# Mutating an antibody Fv against a DUF2087 domain-containing protein

Target, a bacterial DUF2087 domain-containing protein: MSRDPIEGYFDREGRLMLWPSRKRGDLRQLVLKRLIARFEPEREYSEMEVNAILKAAHTFEDPALLRRELFDGGFLDRLPDGSRYRRIISEDDASPPA

Starting Fv: VH: EVKLHQSGAELVNPGASVKISCKAPGYTLKSRIFEWVKQRPGHGLEWIGEILLKIGRANYNEKFKDKATFTADTSSNTAYMQLSSLTSDDSAVYYCAKGLFEYWGQGTTVTVSS VL: DIELTQSPSSMYASLGERVTITCKASQDIENLLNWFQQKPGKSPKTLIYHATELADGVPSRFSGSGSGQDYSLIISSLEFEDMGIYYCLQYNNSPYTFGGGTKLELK

Predicted structure:
């Protein structure tokens, strides 16, 4: 199929090795979309649980950045108690008609 | 460069309400959060809260939860802040921000008179 | 609430001088800190985000450093247009909080 434009950003274990340049917002969105896939729909997470998932997903010890980027990008929701997070289901995840 | 456009200055009576808008250009669609900030001389800068545009989820600084109400229109990439029961303490410049506070609006001055 | 303490609260500096402004957080804020400049009657202009990342259109004489609780904004060679008030802002923990500002004046 087409080449994966973010393939070079991940190691053999699927961990993010490098956060893309700020001029490559297109790649940042693709990275965030891949990272959010590690979160289950309909499940609430504490901040500590979010950070643990992200620590396992990348190699440069910055889970706080990735959590804030996921929140700012609309991939994670912060629930009313302010300390709980939930994955936001994208409309683009809908399957096309058969 | 990237500029958020806020609605114009407001002069209002005590006890009234005001609604401030903040519109982001379409090319900033990747950022989904609008932040709101209050600035008064002698009181510094205070974060009021934020709204997640797509789902309308608002998070408020506890100090402002009974003062400010956030709404949003995702189709126009516009956020709104309503300030209610205005007093002289609400006279300030109000800013919106986006992109992890990288981009700021021009500010909206609210003056609560007599 | 996380307190951000800026130092100094005001200062005078000469053109061409290296200027350092500090921001100390009351707890670890994990590099979720921005620096912005504000001139009288103007909106804030972000200089540095994520502690060290230079914002678009900001001259390279500006830089940020630090981690944990201790952060600095550096102007390598002061220019006339750099006069104004500088603020730090943390966005790690709600409520997000600002430093008290540093007024930078010529001389």
């Amino acid at each position: 199929m087409s080449r994966d434009p973010i393939e070079g950003y991940f190691d053999r274990e699927g961990r993010l090795m490098l956060w893309p340049s700020r001029k490559r917002g297109d790649l940042r969105q693709l990275v965030l979309k891949r990272l959010i896939a590690r979160f289950e729909p309909e499940r609430e997470y504490s901040e500590m649980e979010v950070n643990a998932i992200l620590k396992a997903a990348h190699t440069f010890e910055d889970p706080a950045l990735l959590r804030r980027e996921l929140f700012d990008g609309g991939f994670l929701d912060r629930l009313p108690d302010g300390s709980r997070y939930r994955r936001i289901i994208s409309e683009d995840d809908a399957s096309p008609p058969a | 460069e990237v500029k958020l456009h806020q609605s114009g200055a407001e002069l209002v009576n005590p006890g009234a309400s005001v609604k401030i808008s903040c519109k982001a250009p379409g090319y900033t669609l990747k950022s989904r959060i609008f932040e709101w900030v209050k600035q008064r001389p002698g009181h510094g800068l205070e974060w009021i809260g934020e709204i997640l545009l797509k789902i309308g989820r608002a998070n408020y600084n506890e100090k402002f939860k009974d003062k400010a109400t956030f709404t949003a229109d995702t189709s126009s990439n516009t956020a709104y802040m309503q300030l209610s029961s205005l007093t002289s303490d609400d006279s300030a410049v109000y800013y919106c921000a986006k992109g992890l506070f990288e981009y700021w609006g021009q500010g909206t001055t609210v003056t609560v008179s007599s | 609430d996380i307190e951000l303490t800026q130092s100094p609260s005001s200062m005078y500096a000469s053109l061409g001088e290296r200027v350092t402004i500090t921001c100390k957080a009351s707890q670890d804020i994990e590099n979720l800190l921005n620096w912005f400049q504000q001139k009288p009657g103007k909106s804030p202009k972000t200089l540095i985000y994520h502690a060290t990342e230079l914002a678009d259109g900001v001259p390279s004489r500006f830089s940020g450093s630090g981690s944990g609780q201790d952060y600095s904004l550096i102007i390598s060679s002061l220019e006339f247009e750099d006069m104004g008030i500088y603020y730090c802002l943390q966005y790690n923990n709600s409520p997000y909080t600002f430093g008290g500002g540093t007024k930078l004046e010529l001389k």

The site centred on the target's helical stretch from A64 to G73, which presented R67, R68, E69, F71 and D72. Around it lay R22, helical G25 to Q29 and E47, the strand residues D77 and R78, and the loop from P80 to G82.

Binder residues carry a VH or VL prefix, numbered sequentially along each chain; unprefixed residues belong to the target. All structures and effects on binding came from computation rather than experiment. Each candidate was compared with the baseline, the best design up to that point.

## VH R32G and VH L100M

With VH R32G and VH L100M, predicted binding was about unchanged, and the baseline stayed. Glycine gave up VH R32's backbone hydrogen bond with D72 and its packing on G73 and G74. Methionine, another flexible hydrophobe, covered R68, E69 and D72 as leucine had.

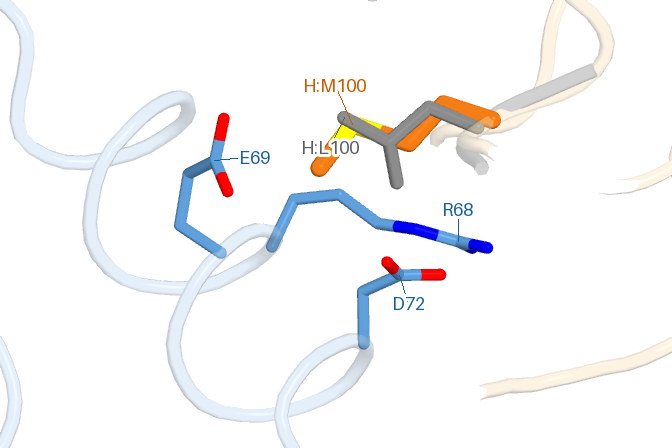
VH L100M beside R68, E69 and D72, with the old side chain gray, the new one orange and target residues blue. Throughout, dashed lines are the polar contacts of just the one model drawn; the description keeps to bonds found in a majority of the models.

## VH E50S and VL D56A

VH E50S with VL D56A was predicted to bind worse and was dropped. Serine hardly reached F71, against which glutamate had rested, and alanine could not keep VL D56's salt bridge to R22. A new hydrogen bond from VH N59 to the L79 backbone apparently did not compensate.

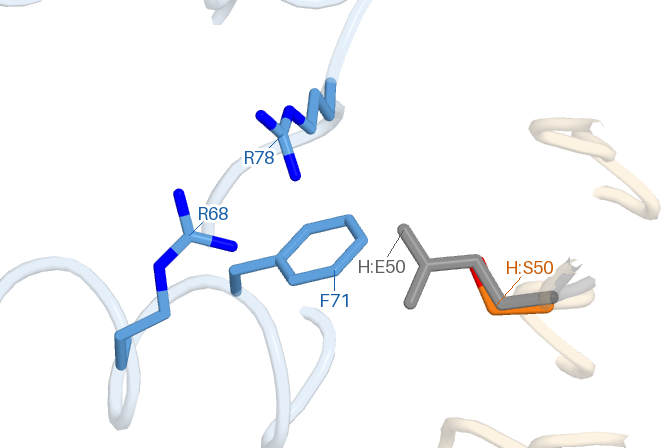
VH E50S with target R68, F71 and R78.

## VH L100Y and VL N92Y

VH L100Y plus VL N92Y was predicted to bind far more weakly and was discarded. VH Y100 still lay against R68 and D72 but lost E69. VL Y92 only grazed R67, to which asparagine had hydrogen-bonded. Either ring may have been too bulky for its place.

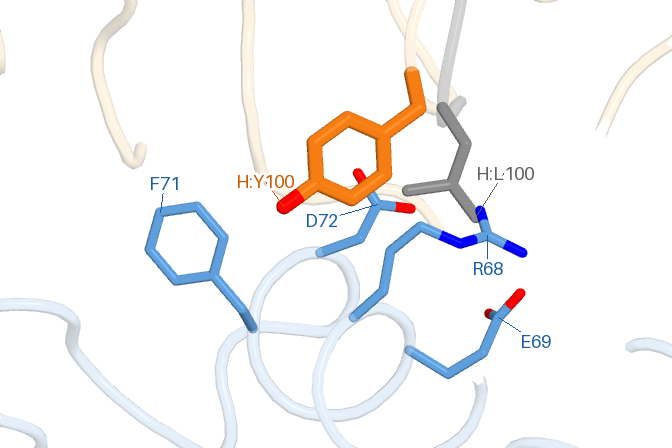
VH L100Y with target R68, E69, F71 and D72.

## VH I33V and VL S94G

Predicted binding was stronger with VH I33V and VL S94G, and this candidate became the baseline. Valine packed against F71 and D72 like isoleucine, while glycine, like serine, only brushed R78. The contacts did not explain the gain, though glycine may have let CDR-L3 settle more easily.

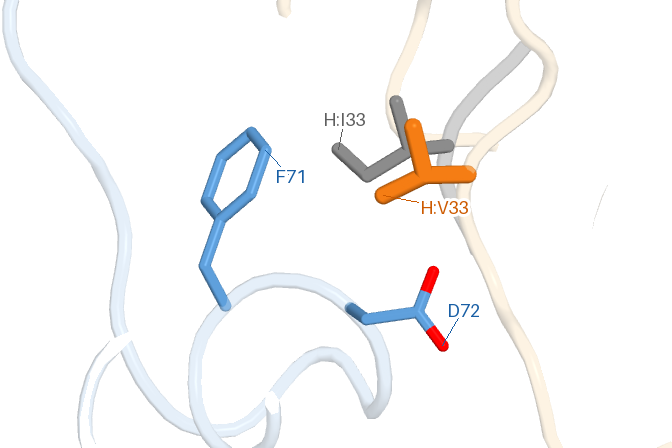
VH I33V with target F71 and D72.

## VH K30Y and VH L53T

The candidate carrying VH K30Y and VH L53T was predicted to bind more tightly, and both mutations were kept. Tyrosine extended lysine's contact with G25 and Q29 to D26, and its backbone hydrogen-bonded to Q29. VH position 53 made no lasting contact either way, but neighbouring VH K54 gained packing and a hydrogen bond at the G74 backbone. Either mutation could have been responsible.

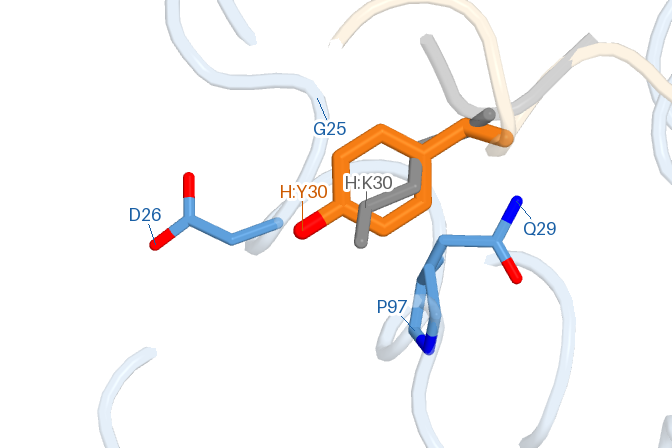
VH K30Y with target G25, D26, Q29 and P97.

## VH S31T and VH I55L

VH S31T and VH I55L made the Fv less likely to bind, by the model, and were set aside. Threonine touched D72 without serine's hydrogen bond. Leucine kept isoleucine's contacts with D77 and I88, yet VH K54 let go of G74 and VH N59 of P80. Even these conservative swaps seemed to unsettle the loops.

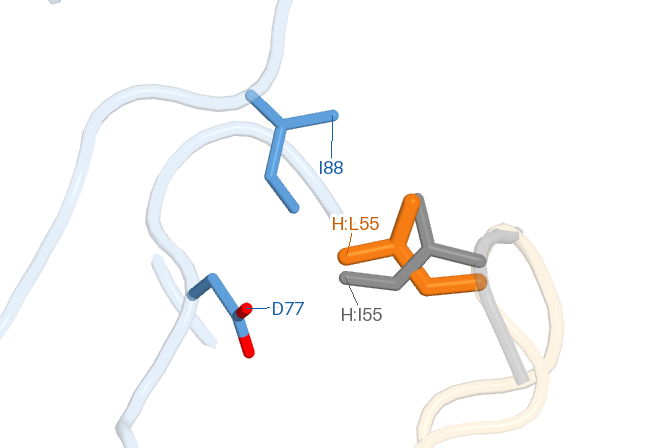
VH I55L with target D77 and I88.

## VH L100D and VL N93K

VH L100D with VL N93K was predicted to bind better and became the baseline. Aspartate replaced leucine's packing with a salt bridge to R68, which also paired with VH E35. Lysine turned asparagine's hydrogen bond with E47 into a salt bridge and reached D81 and G82.

Both sat near like charges, VH D100 by E69 and D72, and VL K93 by R67. The new pairings presumably outweighed that repulsion and the loss of a hydrogen bond between the VL Y91 backbone and R68.

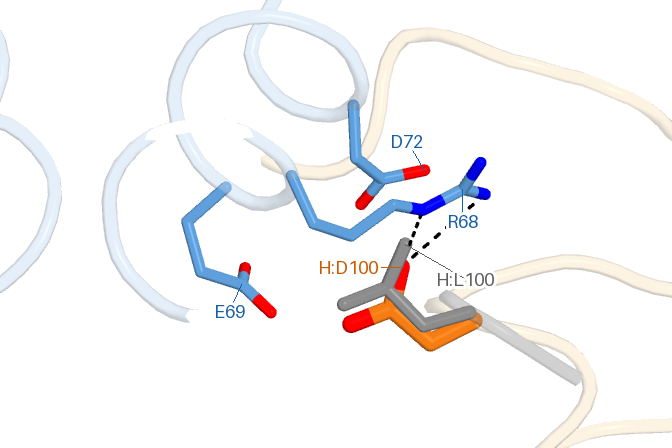
VH L100D with target R68, E69 and D72.

## VH Y30H and VH R32Y

VH Y30H and VH R32Y left predicted binding much the same and were not adopted. Histidine kept G25 and Q29 but missed D26. VH Y32 reproduced arginine's backbone hydrogen bond with D72 and its packing on G73 and G74, suggesting that these contacts needed no positive charge.

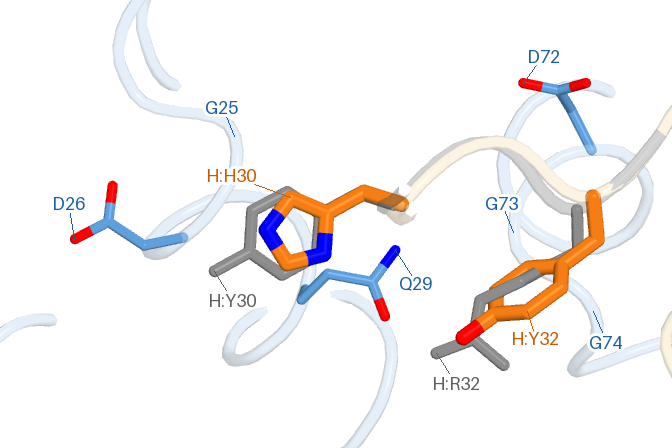
VH Y30H and VH R32Y with target G25, D26, Q29, D72, G73 and G74.

## VH Y30K and VH V33A

Predicted binding was weaker with VH Y30K and VH V33A, so the baseline stood. Lysine held none of tyrosine's contacts, and alanine traded packing on F71 and D72 for backbone hydrogen bonds to D72. CDR-H1 appeared to shift: VH S31 and VH R32 lost their hydrogen bonds to D72 and engaged Q29 and E69, respectively.

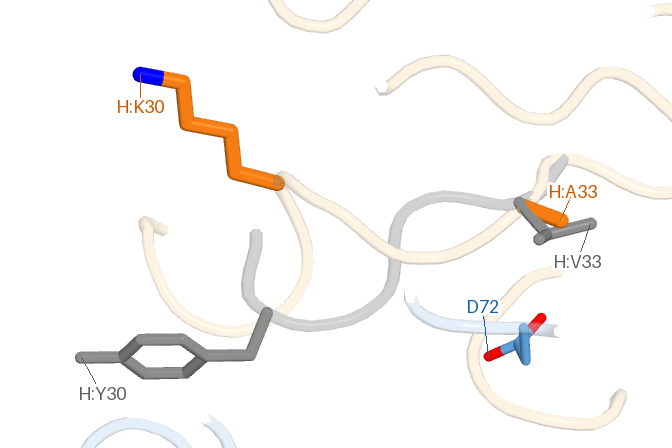
VH Y30K and VH V33A with target D72, the old binder laid onto the new pose.

## VH L52I and VH D100W

VH L52I plus VH D100W was predicted to bind worse and was not kept. Isoleucine touched F71 instead of D77 and I88. Tryptophan lay against R68, F71 and D72 and hydrogen-bonded to the R68 backbone, but that arginine lost its salt bridges to VH D100 and VH E35 and its hydrogen bond to VL Y96. The large ring probably disrupted this polar network.

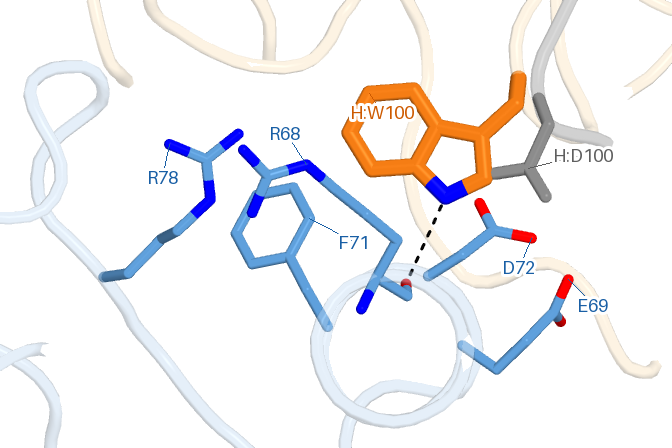
VH D100W with target R68, E69, F71, D72 and R78.

## VH N59Y and VL G94N

Predicted binding held level with VH N59Y and VL G94N, leaving the baseline in place. Tyrosine exchanged asparagine's P80 contact for packing on F71 and R78 and hydrogen bonds to D77 and the R78 backbone, while VH E50 gained salt bridges to R68 and R78. However, VL N94 lacked glycine's backbone hydrogen bond with P80, and VH L52 left D77 and I88. Gains and losses may have cancelled.

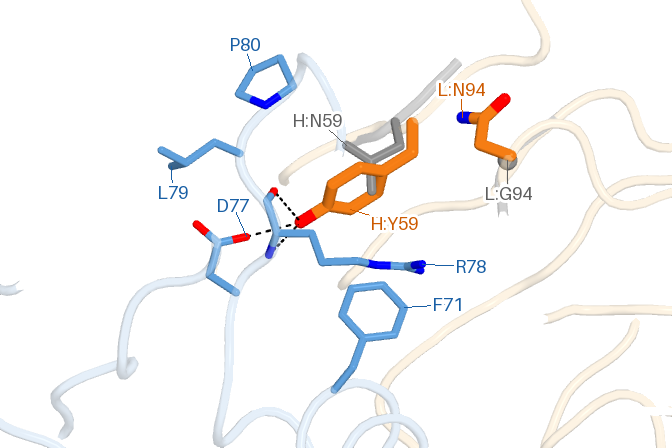
VH N59Y and VL G94N with target F71, D77, R78, L79 and P80.

## VH Y30S and VH L52I

VH Y30S with VH L52I was predicted to bind about as well as the baseline, which was retained. Serine held Q29 but lost G25 and D26, so a ring there seemed dispensable. Isoleucine kept D77 and swapped I88 for F71. Its tolerance here pointed to VH D100W as the likelier cause of the earlier decline.

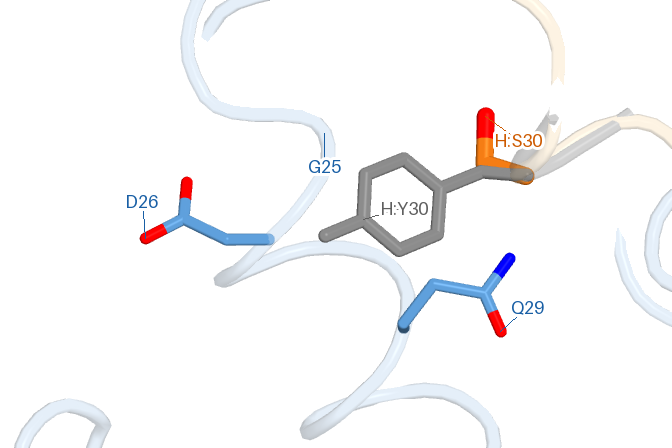
VH Y30S with target G25, D26 and Q29.

## VH Y30W and VL Y91Q

VH Y30W and VL Y91Q were predicted to make the Fv bind more weakly, and neither was carried forward. Tryptophan retained only Q29 of tyrosine's partners. VL Q91 hydrogen-bonded through its backbone to R78 but no longer covered R68, losing the support that an aromatic face can give an arginine.

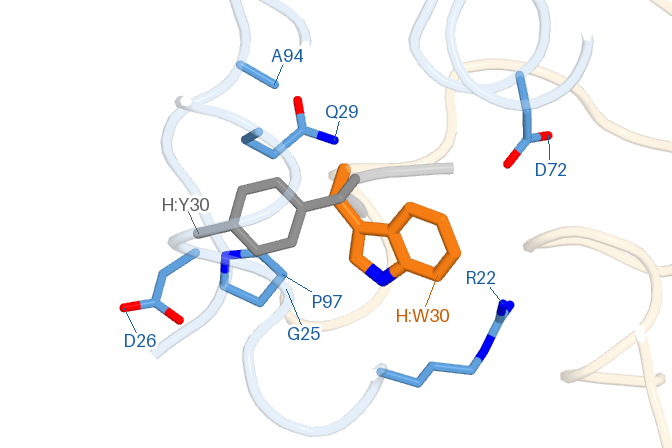
VH Y30W with target R22, G25, D26, Q29, D72, A94 and P97.

## VH V33A and VL K93N

By the model, the Fv with VH V33A and VL K93N was less likely to bind, and it was dropped. Alanine again lost F71 while its backbone bonded to D72. Asparagine scarcely reached E47, giving up lysine's salt bridge and its contacts with D81 and G82. Both losses plausibly mattered.

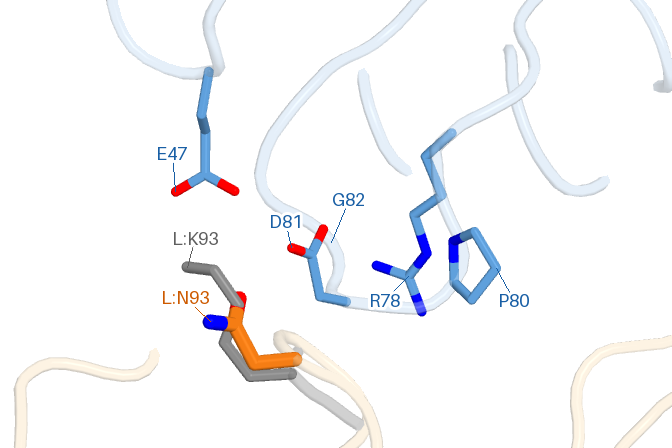
VL K93N with target E47, R78, P80, D81 and G82.

## VH Y30W and VL Y49F

VH Y30W with VL Y49F made no clear difference to predicted binding, and the baseline remained. This time tryptophan covered G25, D26 and Q29 like tyrosine, which cast more suspicion on VL Y91Q in the earlier pairing. Phenylalanine stayed against R22 without the hydroxyl's hydrogen bond, and a new salt bridge from VL E53 to R22 may have made up for it.

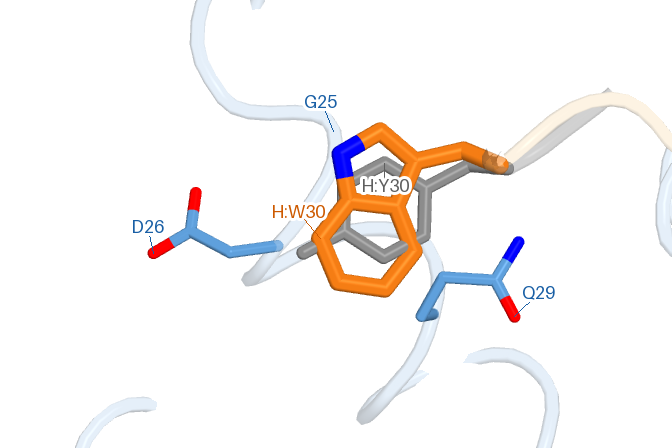
VH Y30W with target G25, D26 and Q29.

## VH D100Q and VH E102D

Predicted binding was similar with VH D100Q and VH E102D, so neither was taken up. Glutamine lost the R68 salt bridge but packed on R68 and D72 and hydrogen-bonded to E69, avoiding aspartate's repulsion. A negative charge there thus seemed optional. The shorter VH D102 still paired with R22.

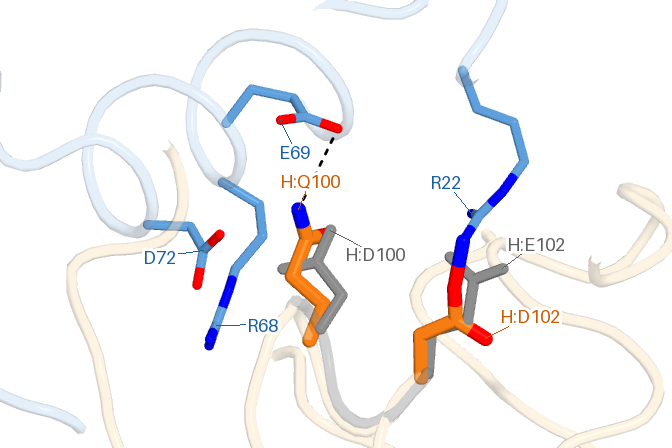
VH D100Q and VH E102D with target R22, R68, E69 and D72.

## VL D56W and VL K93R

VL D56W plus VL K93R was predicted to bind about equally well, and the baseline was unchanged. Aspartate by then only skimmed R22 and K23, and tryptophan only K23. Arginine preserved lysine's salt bridge to E47 and hydrogen-bonded to the D81 backbone, suggesting that either long cation suited this spot.

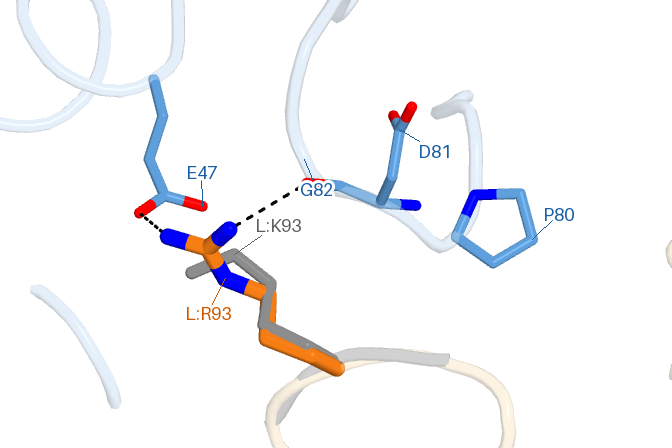
VL K93R with target E47, P80, D81 and G82.

## The best design and what the target favored

The best design carried VH K30Y, VH I33V, VH L53T, VH L100D, VL N93K and VL S94G. It was predicted to bind far better than the starting Fv, with a confidently modelled interface.

Its sequences: VH: EVKLHQSGAELVNPGASVKISCKAPGYTLYSRVFEWVKQRPGHGLEWIGEILTKIGRANYNEKFKDKATFTADTSSNTAYMQLSSLTSDDSAVYYCAKGDFEYWGQGTTVTVSS VL: DIELTQSPSSMYASLGERVTITCKASQDIENLLNWFQQKPGKSPKTLIYHATELADGVPSRFSGSGSGQDYSLIISSLEFEDMGIYYCLQYNKGPYTFGGGTKLELK

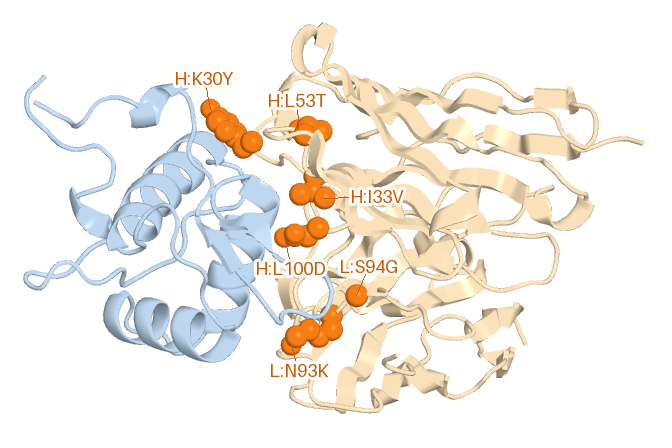
The whole final complex, with the target pale blue, the binder pale orange and side chains that differ from the start as orange spheres.

Because mutations came in pairs, preferences at single positions remained inferences. The predictions favored surrounding R68 with the acids VH E35 and VH D100, a hydrogen bond from VL Y96 and the ring of VL Y91. Glutamine also served at VH 100. E47 suited lysine or arginine at VL 93, R22 an acid at VH 102, and R67 the polar VL N92.

Around F71 and D72, they favored valine at VH 33, serine at VH 31 and the longer glutamate over serine at VH 50. Aliphatic side chains at VH 52 and VH 55 lay against D77 and I88, and VL G94 bonded to the P80 backbone. VH 30 accepted tyrosine, histidine, tryptophan or serine, each keeping contact with Q29.

The changes to avoid, judging by the pairs predicted to bind worse, were large aromatics at VH 100 or VL 92, alanine at VH 33, removal of the VL 91 ring or the VL 93 charge, and swaps that cost VH S31 its hydrogen bond to D72.